The target was a ParB/Sulfiredoxin domain-containing protein from Halobacteria.

Target sequence: MWDGDWDRDLPPVDSSIKYRSVVERFRNDTPWQETEVYQTALKKIESGESYWNGCRSRDELKKRTSTVDELYRDIRDSGFKSQSEIHGKSVKEILLSGSFDRSKTDVTVAIGRDGEILFVDGNHRFAIAHVLGLDELPVRVVVRHAQWHKIRESIRDSDDPDSLPETYRQYLDHPDIESVLSNT

Starting nanobody, numbered sequentially like the target: QVQLQESGGGLVQAGGSLRLSCAASGNTFNILIMGWYRQAPGKEREFVASISSSGSAVYADSVKGRFTISRDNAKNTVYLQMNSLKPEDTAVYYCAVAKFTYSGGFVIKFYWGQGTQVTVSS

This is the structural model for those sequences.
Amino acid sequence: MWDGDWDRDLPPVDSSIKYRSVVERFRNDTPWQETEVYQTALKKIESGESYWNGCRSRDELKKRTSTVDELYRDIRDSGFKSQSEIHGKSVKEILLSGSFDRSKTDVTVAIGRDGEILFVDGNHRFAIAHVLGLDELPVRVVVRHAQWHKIRESIRDSDDPDSLPETYRQYLDHPDIESVLSNT
Amino acid sequence: QVQLQESGGGLVQAGGSLRLSCAASGNTFNILIMGWYRQAPGKEREFVASISSSGSAVYADSVKGRFTISRDNAKNTVYLQMNSLKPEDTAVYYCAVAKFTYSGGFVIKFYWGQGTQVTVSS
């Protein structure tokens, strides 16, 4: 858990460029080099920046596109898998490794102080799920704001929901609260 | 469960305007993205526009400058203002939401409306 204002300062997810590029790639068989995400990545790399999950060179960009093609085929043929199923590793092991491939991770979210769902990773899997017409995709919660954690614990430990503060009772239908109540 | 109800479709002359609405009801907690897609006869369903809970909007290139998406989070309603309509915009327009859900594990579920017909006559 982390305290502070990190949950208020997250930039908008650039999912529309990646989303359109995945649609172009897999619906229209567009070469990656002609997609918006690839062209954007080239411009960023030329300006000395990284883009598209940390690519800093043309070689890394080519490896990235191959990885996304593999992810599409794997999901199409086998459905979604958790990160541990794909790599044989726990979430902790993946986060501590420092060399994880972001295009192969599960969709991961953080939960802000007021229960906001914030995308951390998994834009390709989100886009691929939509292109393939799947009904759902698995998600991992990787970080909770410290204030949200306190709310969850208060609700979990309560003997009587009606004794909770009104501000906490508004969250009883929140999925991250449903999860803690279903396990008690 | 989330139920989606579209409205506002119909027949309009080229150059005209329509405003689509889609209201989400039921368990509407944590609707992440609301959006519009369209499908013309014999074509694949295509992205039109989407909007995040923070109000960040994204448009397909074919509709930029003509269509405006907006969202009322208090009403869980998404709107699509369609101006300068062309015969090529003729399609069934589908409302879609992505919602964070717990169902034995954490998932994002995709919910789709039944669609509303938009017909643009020349």

All structures and mutation effects described here were computed, not measured.

Trial 1 combined Y59K in the nanobody's CDR2 with I108T in CDR3. Y59 had no consistent partner, whereas I108 lay against target F119, F126, L137 and V139 and made a backbone hydrogen bond with L137. The variant was predicted to bind far worse and was dropped. It could not be placed reliably on the target. A small polar threonine in that hydrophobic patch was the likelier cause, though the mutations were not separated.

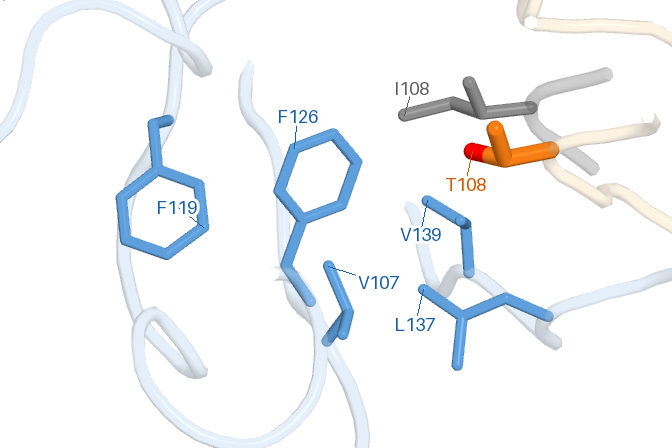
I108T near target F119, F126, L137 and V139, with the old side chain gray, the new one orange and the target blue. The close-ups each come from a single predicted structure, whose polar contacts are dashed; the text counts only contacts that most of the models share.

Trial 2 made Y102F and F110A in CDR3. Y102 rested on target P175, E178 and S179 and hydrogen-bonded to S182; F110 contacted A129, D135 and E136. Computed binding went up, and this became the parent sequence. F102 kept the packing without the S182 bond, while A110 retained a backbone bond to D135. Binder K109 gained a salt bridge with target E136, perhaps because removing the neighboring ring gave it room.

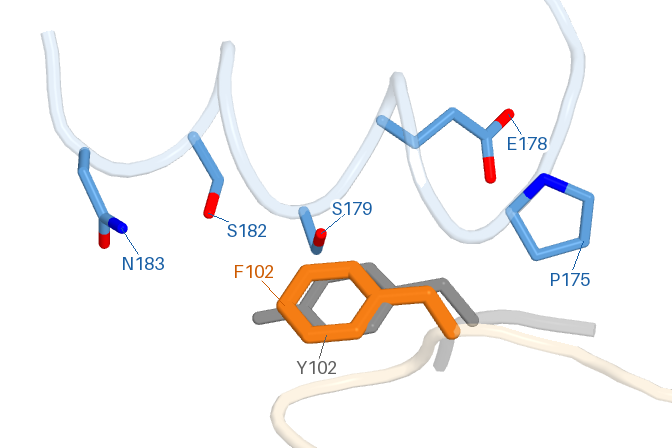
Y102F beside target P175, E178, S179 and S182.

Trial 3 paired F106Y with A110L in CDR3. F106 was backbone-bonded to target V139 and also touched V141, D176 and S179, while A110 met only D135. The variant ranked about the same and was not kept. Y106 added hydrogen bonds to target R144, D176 and S179, and L110 reached G133. Such bonds may only repay the cost of displacing water from polar groups.

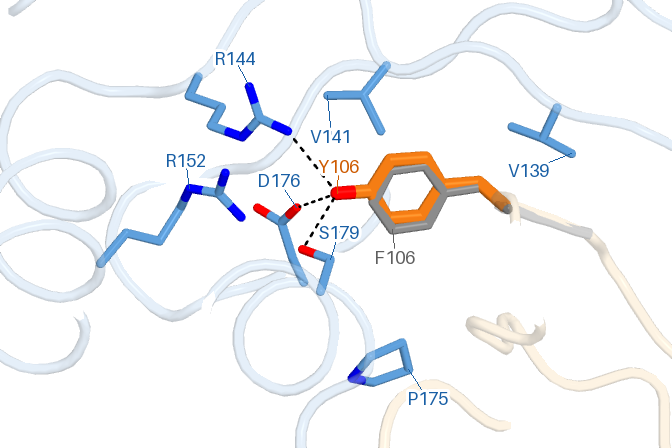
F106Y among target V139, V141, R144, D176 and S179.

In trial 4, L32I in CDR1 accompanied Y59L in CDR2. L32 grazed target D14 and I117, and Y59 only brushed N28. Predicted binding hardly moved, so the parent sequence stayed. I32 settled against target F119, and L59 found no lasting partner. Position 32 apparently accepted a similar hydrophobic side chain, and the ring at 59 seemed dispensable.

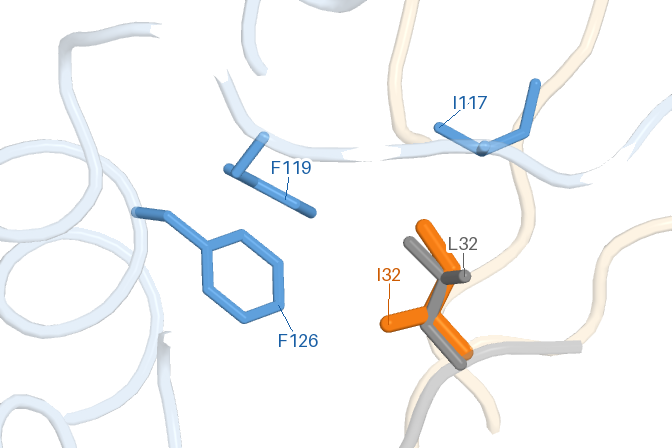
L32I near target I117, F119 and F126.

Trial 5 introduced S56Y in CDR2 and I108W in CDR3. S56 lay just within reach of target R20, and I108 contacted F126, L137 and V139. Computed binding stayed level, and neither mutation was carried forward. Y56 leaned on R20, while W108 held F126 and L137 but lost V139. CDR1 also gave up contacts with target G115, I117 and Y171. The patch evidently could accommodate a large aromatic, although a gain at one site may have hidden a loss at the other.

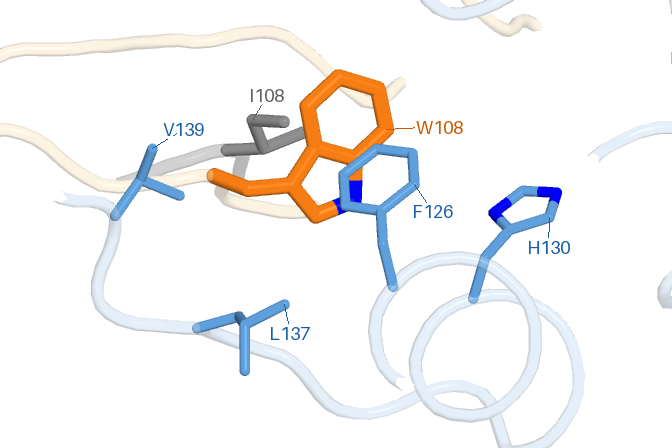
I108W beside target F126, H130, L137 and V139.

Trial 6 tested S53R alone, at a CDR2 serine that lightly touched target D14. It was predicted to bind worse and was discarded. R53 formed no salt bridge with D14, merely skimming it and I117, and binder N30 lost its hydrogen bond to the backbone of target G115. The long side chain may have disturbed CDR1 without gaining anything from the nearby charge.

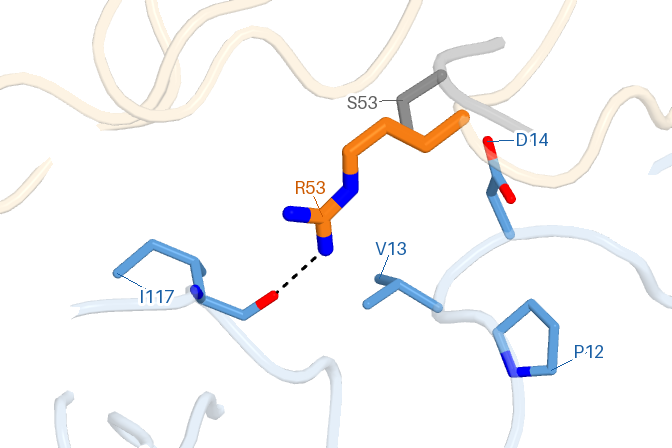
S53R near target P12, V13, D14 and I117.

Trial 7 changed neighboring CDR3 residues with V107T and I108V. Both had contacted target L137, with I108 also reaching F126 and V139. The pair ranked worse, leaving the parent sequence in place. T107 shifted to target E136, and V108 kept F126 and its backbone bond but no longer packed against L137 or V139. Thinner hydrophobic cover over these residues probably explained the decline, with either mutation a possible contributor.

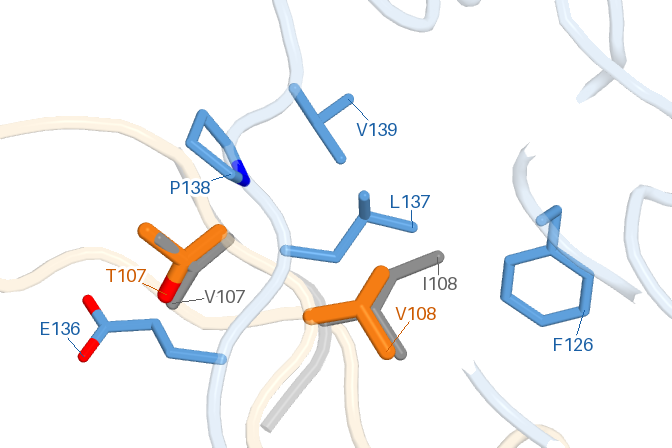
V107T and I108V alongside target F126, E136, L137 and V139.

Trial 8, F102Y, restored the original tyrosine where F102 lay on target P175, E178 and S179. Computed binding was essentially unchanged, and the parent sequence kept F102. Y102 touched the same residues without recovering the S182 bond. The hydroxyl thus seemed unimportant, pointing to F110A as the main source of the gain in trial 2.

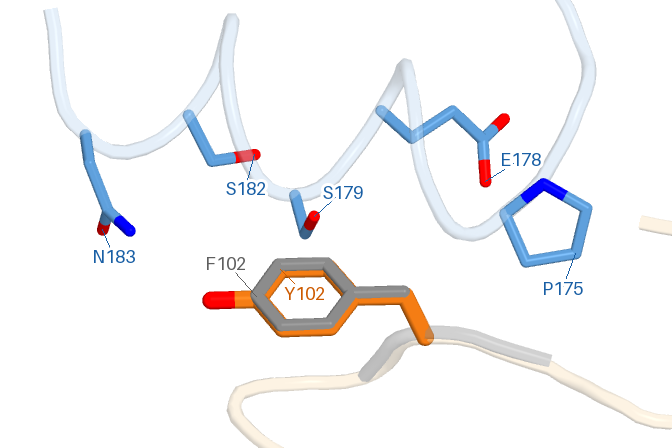
F102Y beside target P175, E178, S179 and S182.

Trial 9 combined L32R in CDR1 with I108H in CDR3. L32 sat loosely by target D14 and I117, and I108 covered F126, L137 and V139. Predicted binding fell sharply, and the variant was set aside. No dependable bound arrangement emerged. Both mutations brought polar or charged groups toward hydrophobic surface, so either could have been responsible.

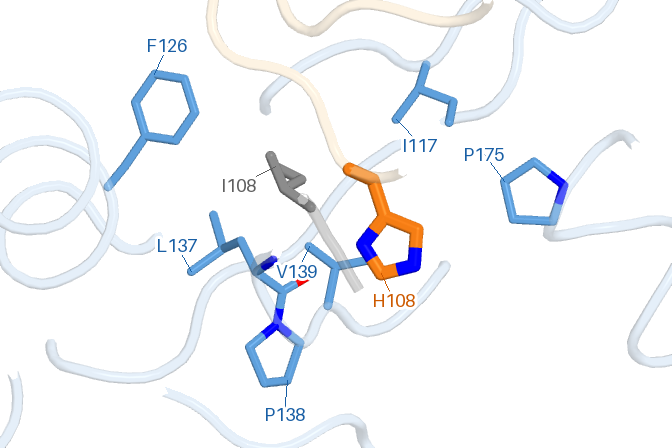
I108H near target I117, F126, L137 and V139.

Trial 10 made F29W in CDR1 and T101V in CDR3. F29 nestled against target Y171, D173 and H174, while T101 had only a glancing contact with P175. The result ranked level with the parent sequence, which was retained. W29 preserved the old contacts and added P175, and V101 remained peripheral. The smaller ring at 29 apparently already did what this site needed.

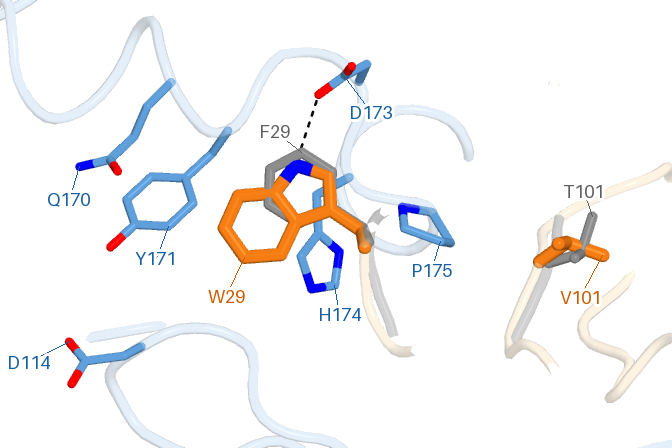
F29W and T101V near target Y171, D173, H174 and P175.

Trial 11 coupled N30K in CDR1 with T101V again. N30 hydrogen-bonded to target H174 and the G115 backbone and lay against I117; T101 grazed P175. This variant was predicted to bind much worse and was not adopted. Its position on the target was too uncertain to read contacts from. Since T101V had been tolerated in trial 10, N30K was the likely cause: a long, charged lysine cannot reproduce the hydrogen bonding of a compact amide.

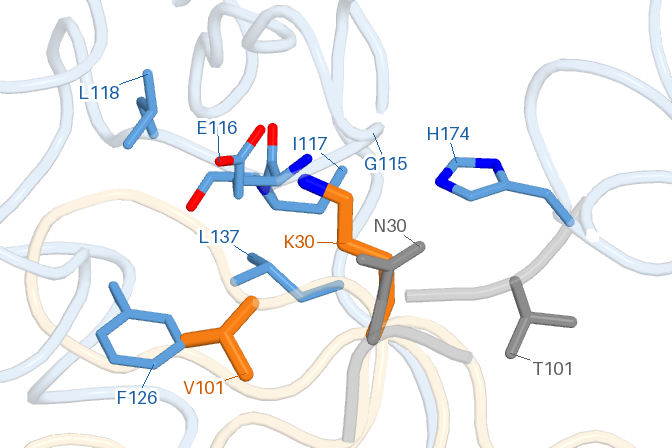
N30K and T101V, laid onto the earlier design's pose, with target G115, I117 and H174.

Trial 12 paired V107T with A110F in CDR3, where V107 had contacted target L137 and A110 had contacted D135. Computed binding went down, and both mutations were dropped. F110 spread over target A129, H130 and L134 through L137, but T107 made only faint contacts. The salt bridge from binder K109 to E136 disappeared, as did N30's contacts with G115 and I117. This supported the idea that a ring at 110 interfered with the salt bridge, though V107T, also present in trial 7, may have shared the blame.

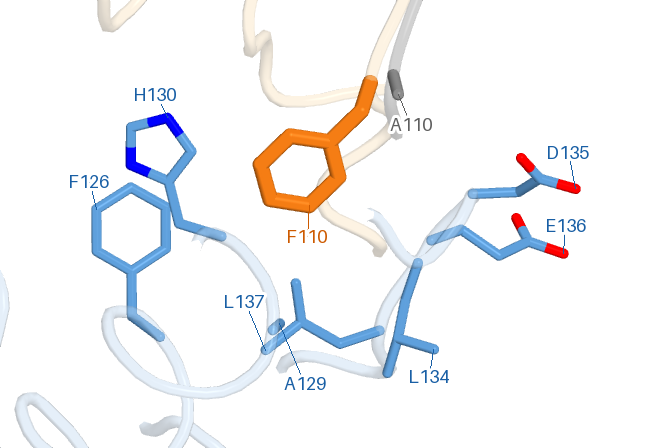
A110F among target A129, H130, L134, D135, E136 and L137.

Trial 13 isolated F106Y, at the CDR3 ring lying on target V139, V141, D176 and S179. It ranked no differently, so F106 stayed. The tyrosine again hydrogen-bonded to R144, D176 and S179 and kept the backbone bond to V139. As at position 102, the hydroxyl seemed to add little to the ring.

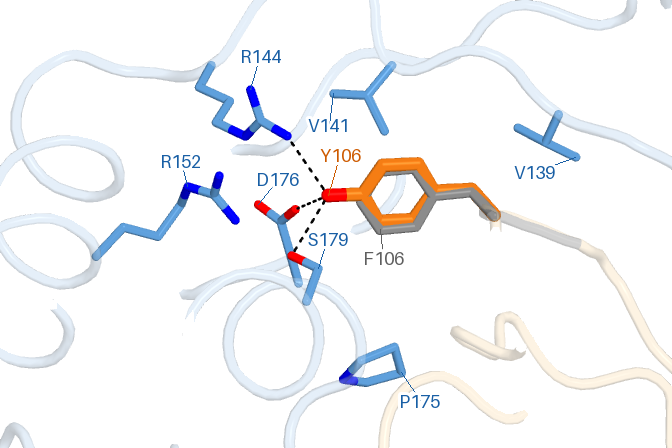
F106Y with target V139, V141, R144, D176 and S179.

Trial 14 made K109S, replacing the CDR3 lysine that lay along target E136 and formed a salt bridge with it. Computed binding dropped steeply, and the parent sequence kept its lysine. S109 scarcely reached D135 or E136. With neither the length nor the charge to engage this acidic stretch, serine appeared to remove a major anchor.

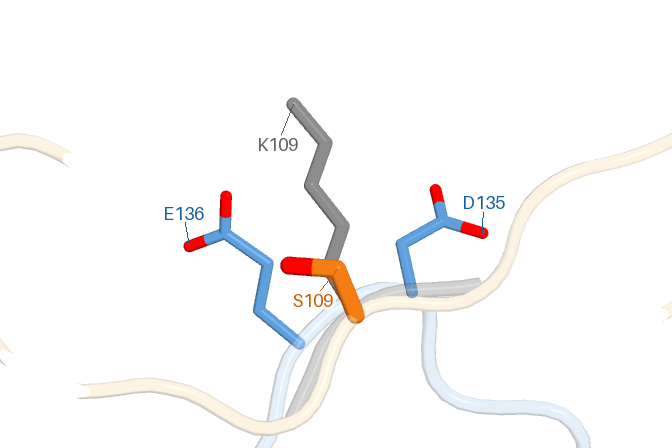
K109S beside target D135 and E136.

Trial 15 tested S56F, at the CDR2 serine that just reached target R20. The variant was predicted to bind better and became the parent sequence. F56 lay against Y19, R20 and V23 on a target helix, while binder V58 picked up R27 and binder D61 left N28. The ring probably covered nonpolar surface that serine had left open. Tyrosine had shown no net gain here in trial 5, but it had contacted only R20 and had come with I108W.

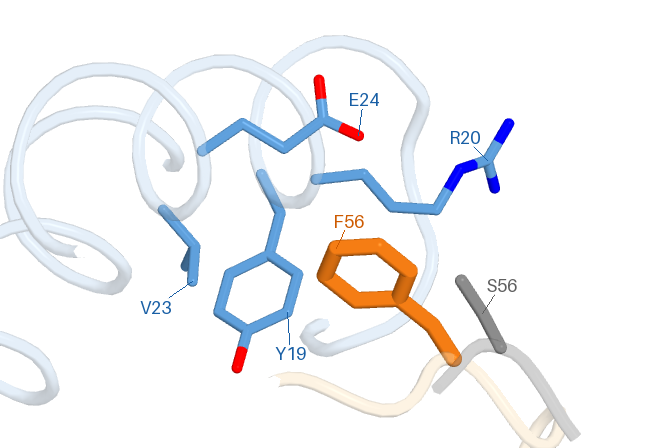
S56F next to target Y19, R20, V23 and E24.

Trial 16 made L32N in CDR1, where the leucine now rested on target F126. It ranked far worse and was rejected. N32 only skimmed F119, binder F29 lost target Y171 and D173, and binder N30 lost its bond to H174. New CDR2 contacts with target P12 and D14 did not compensate. Given that isoleucine had been tolerated, position 32 seemed to need a hydrophobic side chain to keep CDR1 seated.

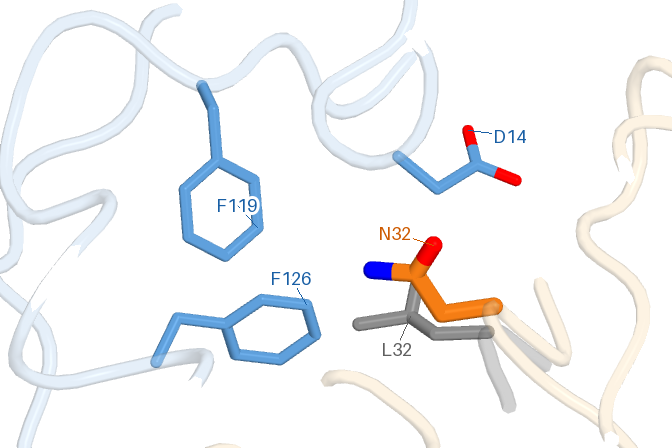
L32N near target D14, F119 and F126.

The best design carried S56F, Y102F and F110A. It ranked far better than the starting nanobody, and its predicted interface was of moderate confidence.

Final sequence: QVQLQESGGGLVQAGGSLRLSCAASGNTFNILIMGWYRQAPGKEREFVASISSSGFAVYADSVKGRFTISRDNAKNTVYLQMNSLKPEDTAVYYCAVAKFTFSGGFVIKAYWGQGTQVTVSS

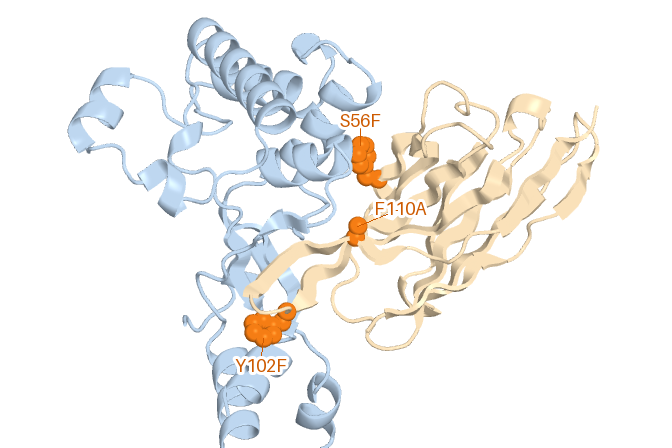
The final complex, with the target pale blue, the binder pale orange and the side chains changed from the start shown as orange spheres.

The predictions favored a CDR3 whose backbone bonded at binder positions 106, 108 and 110 to target V139, L137 and D135. Along that stretch they favored valine at 107, a hydrophobe at least as large as isoleucine at 108, lysine at 109 to pair with target E136, and alanine at 110, where leucine also appeared acceptable. Phenylalanine and tyrosine served equally at 102 and 106. In CDR1, the preference was for an aromatic at 29 against target Y171 and H174, asparagine at 30 for G115 and H174, and leucine or isoleucine at 32 near F119 and F126. In CDR2, phenylalanine at 56 extended the interface onto target Y19, R20 and V23.

The predictions argued against removing the lysine at 109, putting a polar residue at 32, or placing arginine at 53. On the less direct evidence of paired mutations, they also disfavored lysine at 30, threonine at 107, smaller or polar residues at 108, and phenylalanine at 110.